Fitting a helical minibinder to the strands of a cupin sensor

A site built mostly of strands offers a helix a broad, chemically mixed surface. Here, aromatic and aliphatic side chains lay among charged ones, so a binder had to cover the greasy parts while finding partners for the polar groups it buried. The target was an XRE family transcriptional regulator with a cupin sensor, from Actinomycetes. No assay was involved: all structures and binding outcomes are computed predictions.

Target sequence: MQINEQVGRRLRRLREERQLSLSELARRSGIGKATISELEAGQRNPTLETLYALTTALGVPLSTVLADPPADPHGLSHGTPADPLGAASASGEAVTAVLTERHEDAEAVTEVFRIRITAGAVQHSGPHLPGTEEHLYVLRGTARVGDPDAPATAGPGEYAHWSSQGPHLYAAPQGDVEGVLFVRYPVADAPPG

Starting minibinder: MSKKKKKALKLFLIMIILALFEIIKVEGDKEEAEKIAKKLIVSAAKHHGLEEYFKSEESLDEFFELIYEKYKKKNGKDFKIFKIFLKRR

Co-folded model of the target and the binder:
Amino acid sequence: MQINEQVGRRLRRLREERQLSLSELARRSGIGKATISELEAGQRNPTLETLYALTTALGVPLSTVLADPPADPHGLSHGTPADPLGAASASGEAVTAVLTERHEDAEAVTEVFRIRITAGAVQHSGPHLPGTEEHLYVLRGTARVGDPDAPATAGPGEYAHWSSQGPHLYAAPQGDVEGVLFVRYPVADAPPG
Amino acid sequence: MSKKKKKALKLFLIMIILALFEIIKVEGDKEEAEKIAKKLIVSAAKHHGLEEYFKSEESLDEFFELIYEKYKKKNGKDFKIFKIFLKRR
């Protein structure tokens, strides 16, 4: 089964579970009704930007549409090399992201992506779910990321952190960037630690 | 240690452990993986206000040993690859 068909089925399931029409999801996400219909049918490759708009409107982390729920909800052992989650990917204007692991505890859902930022391209992202933070560990290249008004620069072996509750960007001004991106969603109903 | 520092340390540990797994998967050269891992630990620790714990090669080696000992029992098979960061005593 192609990844687009799996993503489409998950989007439709999530929408129907919330008793939302295509028109209502379109209104909430800003994504055209026809586009959502084509995505649900597996007839269109979704961009990262579109997936985030839809998952934010549905109130779920991006990984919810990129992968099935883990069979074992426990521990770090699910994040080992050759994990089937590594086949779940999406691309935007500048970023290709491959989901490699999902970790969940009482405080947050943490998604781990291997990312590539294409040299010379800039990806502007809108807000994710409230309280969402992103952490980038750069392996190769020099990234320019985060708050558009005060972006951070991170080269190989360096770390950057920003709120993705608001607008944020990803750029690779000096050549392709390879990195590990963490997207961390706080669990709103979890008791304080 | 303050409540704020304990929370920062917990977050730092979760993310560093997951990042180290990704470094190992990507880097075929063990020396390069170690070099990148140590640089990332120092950079991330500075961001979290934990830099005082990672001032030297000795403190980084102790950190790798601590992580390995703390987590090997819970995730045994997966944590064996962390041995590449350990030094003999």

The starting design laid its first helix across the target's Tyr137, Leu139 and Phe182, and its second along the target stretch from Pro156 to His161. Each step mutated the current lead, the best binder so far, and was compared with it.

The first step, I16V+F79K, was predicted to be tolerated, with little change, so the starting design remained the lead. In the binder's first helix, Val16 only grazed the target's Tyr137, where isoleucine had packed against it. Lys79, in a binder loop, gave up phenylalanine's contact with the target's Leu76. Neither contact appeared essential.

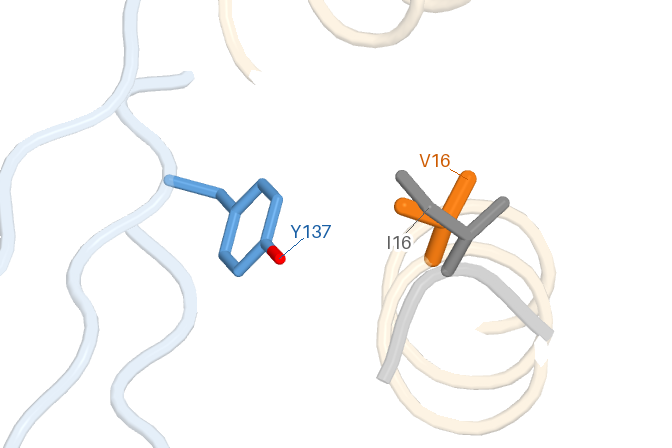
I16V beside the target's Tyr137, with the old side chain gray, the new one orange and target residues blue. The close-ups each come from a single predicted structure, whose polar contacts are dashed; the text goes by what most predictions agree on, which may be fewer bonds.

M15V+H47G was predicted to be damaging and was dropped. In the first helix, Val15 still met the target's Tyr137 and Phe182 but lost methionine's contact with His135. In the second, Gly47 surrendered histidine's packing on the target's Tyr159 and His161, along with a hydrogen bond to the latter. Both mutations removed atoms from a largely aromatic patch, and either could have been responsible.

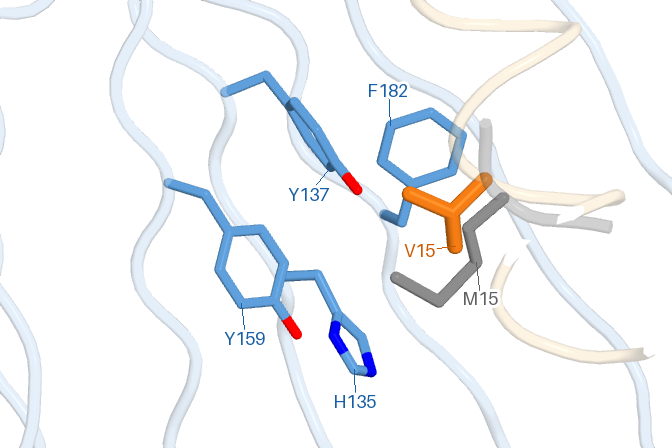
M15V with the target's His135, Tyr137, Tyr159 and Phe182.

V26L+K39R was predicted to be advantageous and became the current lead. Valine had rested on the target's Arg114, whereas the binder's longer Leu26 reached Leu139, a natural hydrophobic partner. In the second helix, Arg39 kept lysine's hydrogen bond to the backbone of the target's Pro156 and its packing on Gly157. The leucine pairing offered the more visible explanation, but the two mutations were not separated.

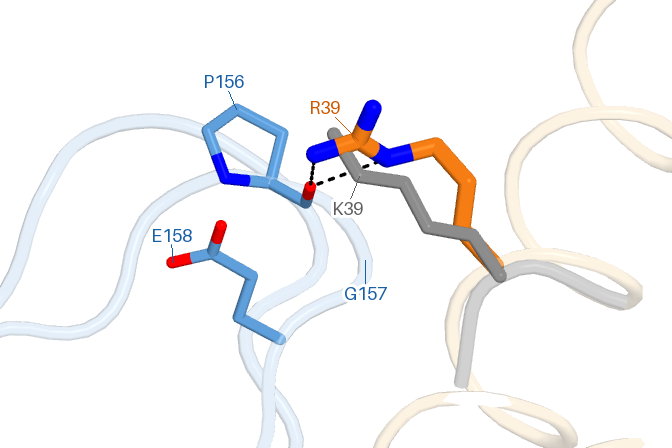
K39R near the target's Pro156, Gly157 and Glu158.

For K7H+E22A, both in the first helix, the prediction was severely damaging, and the pair was discarded. The binder's Lys7 had hydrogen-bonded to the backbone of the target's Gly193, while Glu22 had formed a salt bridge with the target's Arg114 and packed on Thr100 and Val180. Alanine cannot supply that charge, which may have mattered, but the mutant's placement was too uncertain to interpret its contacts.

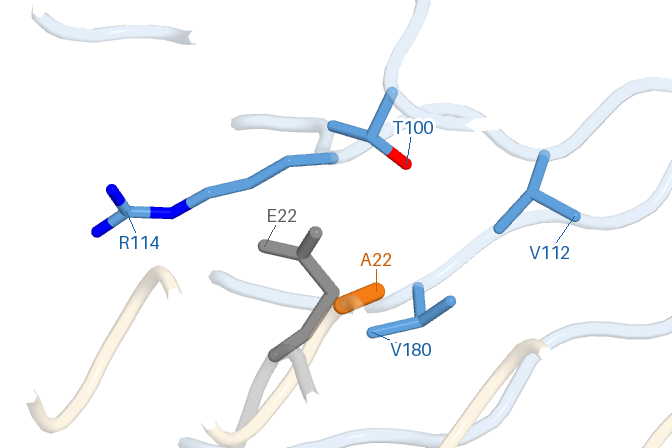
E22A with the target's Thr100, Val112, Arg114 and Val180.

M15Q+H48Y came out as advantageous in the prediction and took over as lead. The binder's Gln15 retained methionine's packing on the target's His135 and Phe182, and added both packing and a hydrogen bond with Tyr137. Glutamine has similar reach but ends in an amide, which plausibly suited these polar rings. Tyr48, in the second helix, only brushed the target, as histidine had, though it may still have contributed.

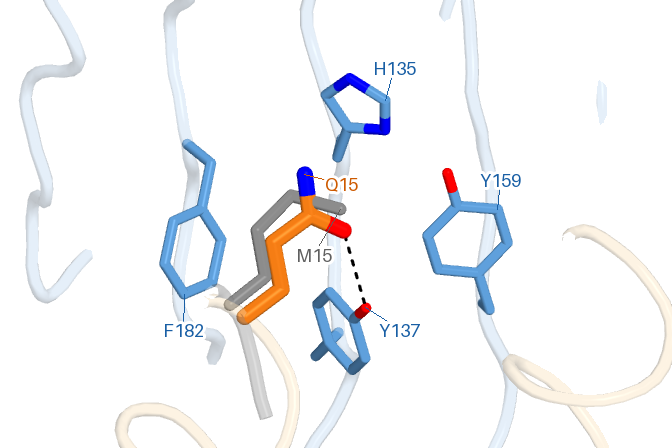
M15Q among the target's His135, Tyr137, Tyr159 and Phe182.

L26M+L40H was predicted to be strongly damaging, leaving the lead unchanged. The binder's Met26 kept the target's Leu139 but let go of Arg140. In the second helix, Leu40 had packed on the target's Tyr137 and Gly157, with a backbone-to-backbone hydrogen bond to the glycine. His40 touched more residues and bonded to the backbone of the target's Val138, yet lost the Gly157 bond, and neighbouring Arg39 lost its bond to Pro156. The polar ring may have unsettled this close backbone approach.

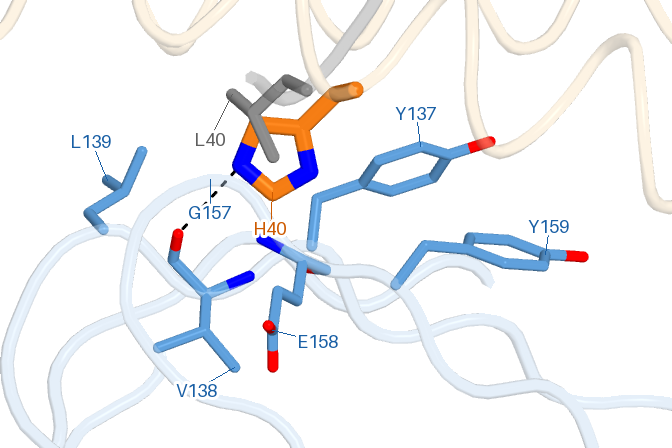
L40H with the target's Tyr137, Val138, Gly157 and Glu158.

The prediction for L18F+H47N was damaging, and neither mutation was kept. In the first helix, Phe18 extended leucine's packing on the target's Phe182 to Glu101 and Val112. The binder's Asn47 preserved packing and a hydrogen bond with the target's Tyr159 but lost His161. Glycine had lost that contact too, suggesting a role for the histidine ring, although each replacement came with a second mutation.

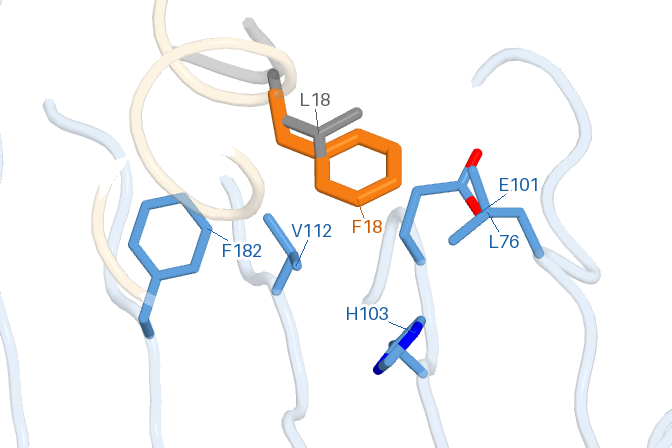
L18F near the target's Glu101, Val112 and Phe182.

G76Y, on its own, was predicted to be advantageous and gave a new lead. This binder loop glycine had made no lasting contact. Tyrosine packed on the target's His78 and hydrogen-bonded to both that residue's backbone and Glu101. A ring bearing a hydroxyl can pack and bond at once, which probably let it anchor the loop.

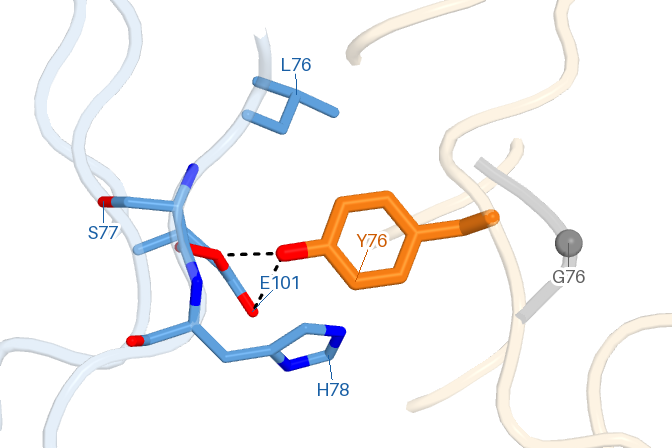
G76Y near the target's His78 and Glu101, with the old binder laid onto the new pose.

F21W+K83E was predicted to be very damaging and was set aside. Neither position, in the binder's first and fourth helices respectively, held a steady target contact before or after. Elsewhere, the binder's Leu18 lost the target's Val112. The contacts did not explain so large an effect; added bulk or reversed charge may have disturbed the binder itself.

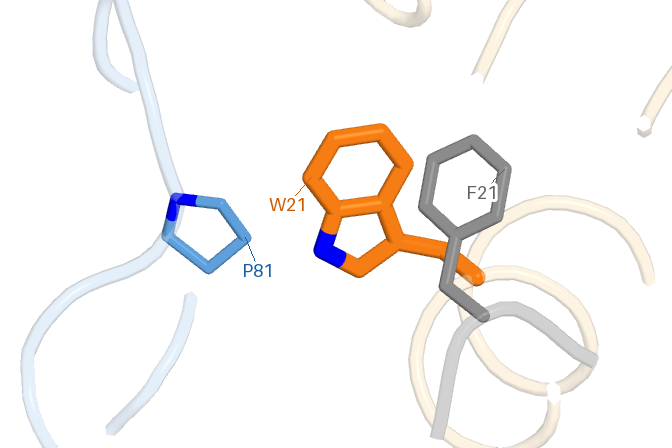
F21W with the target's Pro81.

With K3E+L11F, the predicted effect was again heavily damaging, and the lead stood. Both positions lay in the first helix, where residue 3 stayed clear of the target. Phe11 kept leucine's packing on the target's Arg184 and added His135, while the binder's Leu26 lost Arg140 and its Arg39 lost Gly157. The larger ring may have shifted the binder, though the charge reversal could not be excluded.

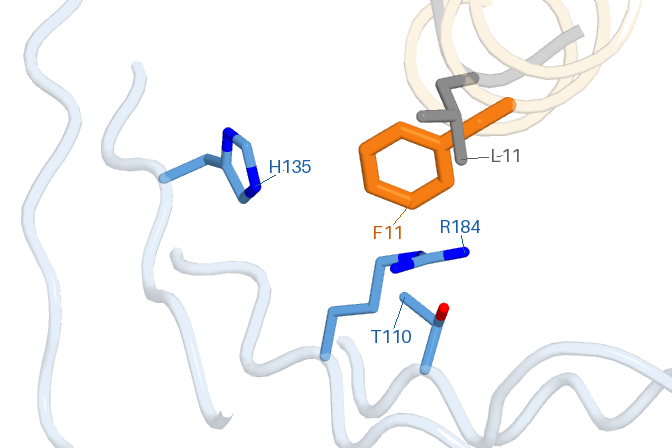
L11F with the target's Thr110, His135 and Arg184.

I41A alone was predicted to be severely damaging and was rejected. Neither side chain at this second-helix position steadily touched the target, yet the first helix lost contacts: Leu18 with the target's Glu101, Ala19 with Tyr137, and Glu22's salt bridge with Arg114. Isoleucine probably supported the binder's own packing and so helped position the helices.

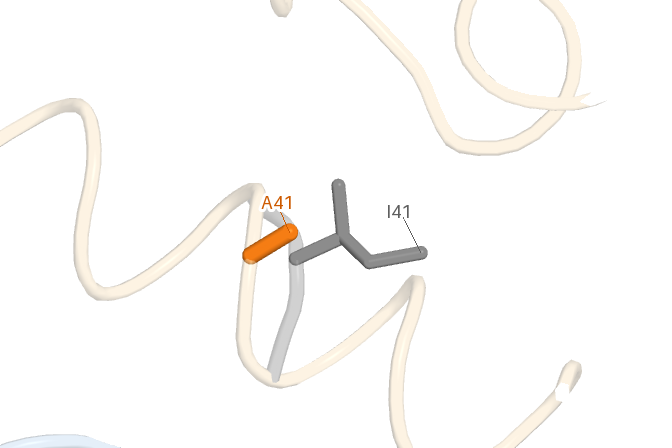
I41A, with no target residue close enough to be drawn.

R39K+R89Q was also predicted to be strongly damaging and went no further. In the current lead, the binder's Arg39 bonded to the backbone of the target's Pro156, packed on Gly157 and formed a salt bridge with Glu158. Lysine kept only the packing, while the binder's terminal residue 89 made no steady contact in either form. Lysine had managed the Pro156 bond in the starting design, so arginine's advantage may lie in engaging both partners with its broad guanidinium group.

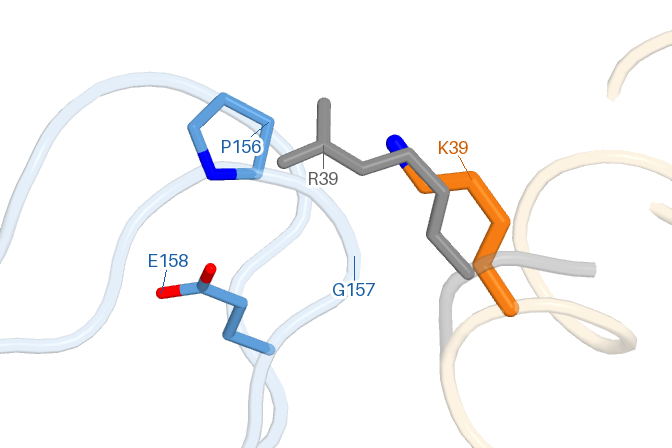
R39K beside the target's Pro156, Gly157 and Glu158.

The prediction for L26Y+K77W was highly damaging, so the lead was retained. The binder's Tyr26 left the target's Leu139 and Arg140 for Arg114, and adjacent Glu27 lost its salt bridge with Arg140. In the binder loop, Trp77 packed on the target's His103, where lysine had only skimmed the target's Leu76. Tyrosine may have been too bulky for leucine's place, though tryptophan could share the blame.

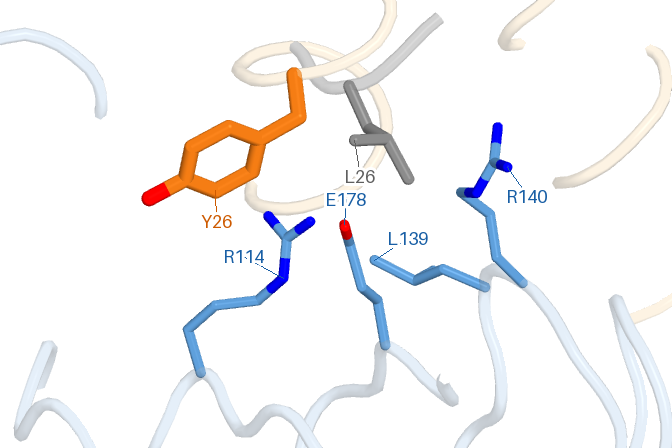
L26Y with the target's Arg114, Leu139, Arg140 and Glu178.

A44S, small as it was, was predicted to be severely damaging and was not adopted. In the second helix, alanine had packed on the target's Tyr137 and Tyr159. Serine stayed on Tyr137 and hydrogen-bonded to it but lost Tyr159, while the binder's Tyr48 lost a bond to the target's His135. This spot seemed to suit a plain methyl group better than a hydroxyl.

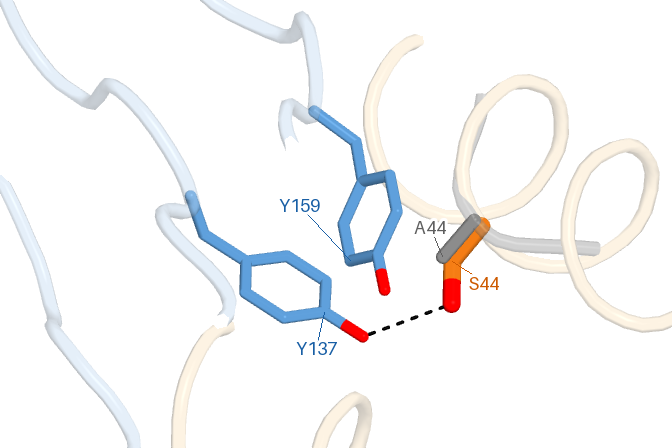
A44S with the target's Tyr137 and Tyr159.

Q15T+I23L was predicted to be very damaging and was dropped. The binder's Gln15 had been hydrogen-bonding to the target's His135 and Tyr137. Threonine lost both bonds and all contact with His135, keeping only its packing on Tyr137 and Phe182. Farther along the helix, Leu23 met the target's Leu139 as isoleucine had. Like valine earlier, threonine was probably too short at position 15, although neither was tested alone.

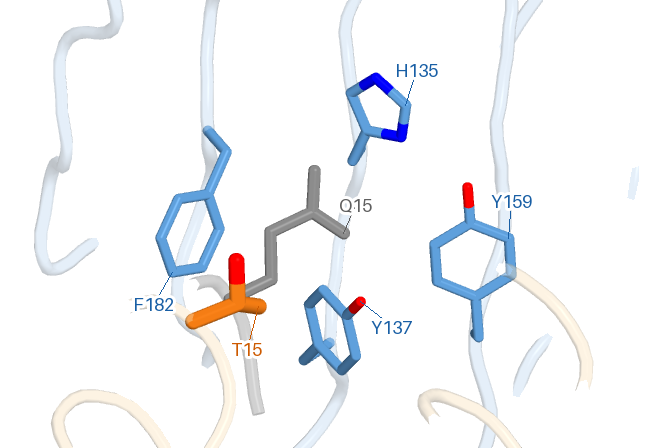
Q15T among the target's His135, Tyr137, Tyr159 and Phe182.

Y76K was predicted to be damaging, so tyrosine stayed. Lysine in this binder loop lost the packing and backbone bond with the target's His78 and only grazed Glu101. Opposite charge apparently could not replace the ring and hydroxyl, consistent with tyrosine's earlier gain over glycine.

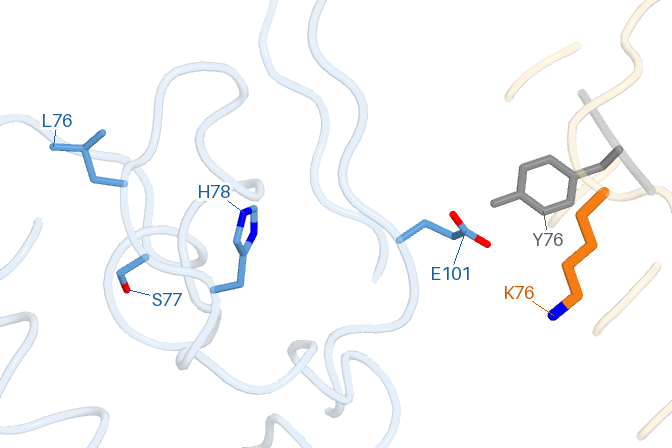
Y76K near the target's His78 and Glu101.

The best design carried M15Q+V26L+K39R+H48Y+G76Y. It was predicted to be far better than the start, with a confidently modelled interface.

Final minibinder: MSKKKKKALKLFLIQIILALFEIIKLEGDKEEAEKIAKRLIVSAAKHYGLEEYFKSEESLDEFFELIYEKYKKKNYKDFKIFKIFLKRR

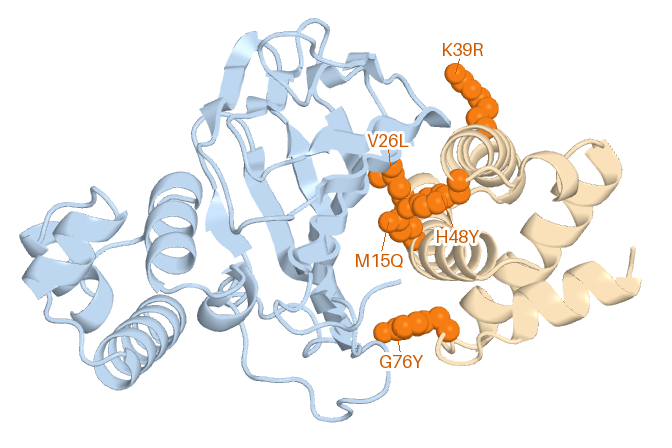
The final complex, with the target pale blue, the binder pale orange and side chains that differ from the start as orange spheres.

Against this target, the predictions favored a first helix with a long, polar Gln15 reaching the target's His135 and Tyr137, and aliphatic residues at binder positions 11, 18, 23 and 26, the last two covering the target's Leu139. The binder's Glu22 and Glu27 paired with the target's Arg114 and Arg140. On the second helix, they favored Arg39 for the target's Pro156 backbone and Glu158, Leu40 against Gly157, a small nonpolar Ala44 on the two tyrosines, and His47 spanning Tyr159 and His161. In the binder loop, they favored tyrosine at 76, bridging the target's His78 and Glu101.

The clearest things to avoid, each tested alone, were serine at binder position 44, lysine at 76 and trimming Ile41 to alanine behind the interface. Paired mutations argued more tentatively against short side chains at 15 and 47, removing the charge at 22, histidine at 40, and aromatic rings at 11, 18, 21 or 26. Extra contacts did not by themselves improve predicted binding, and often came at the expense of existing ones.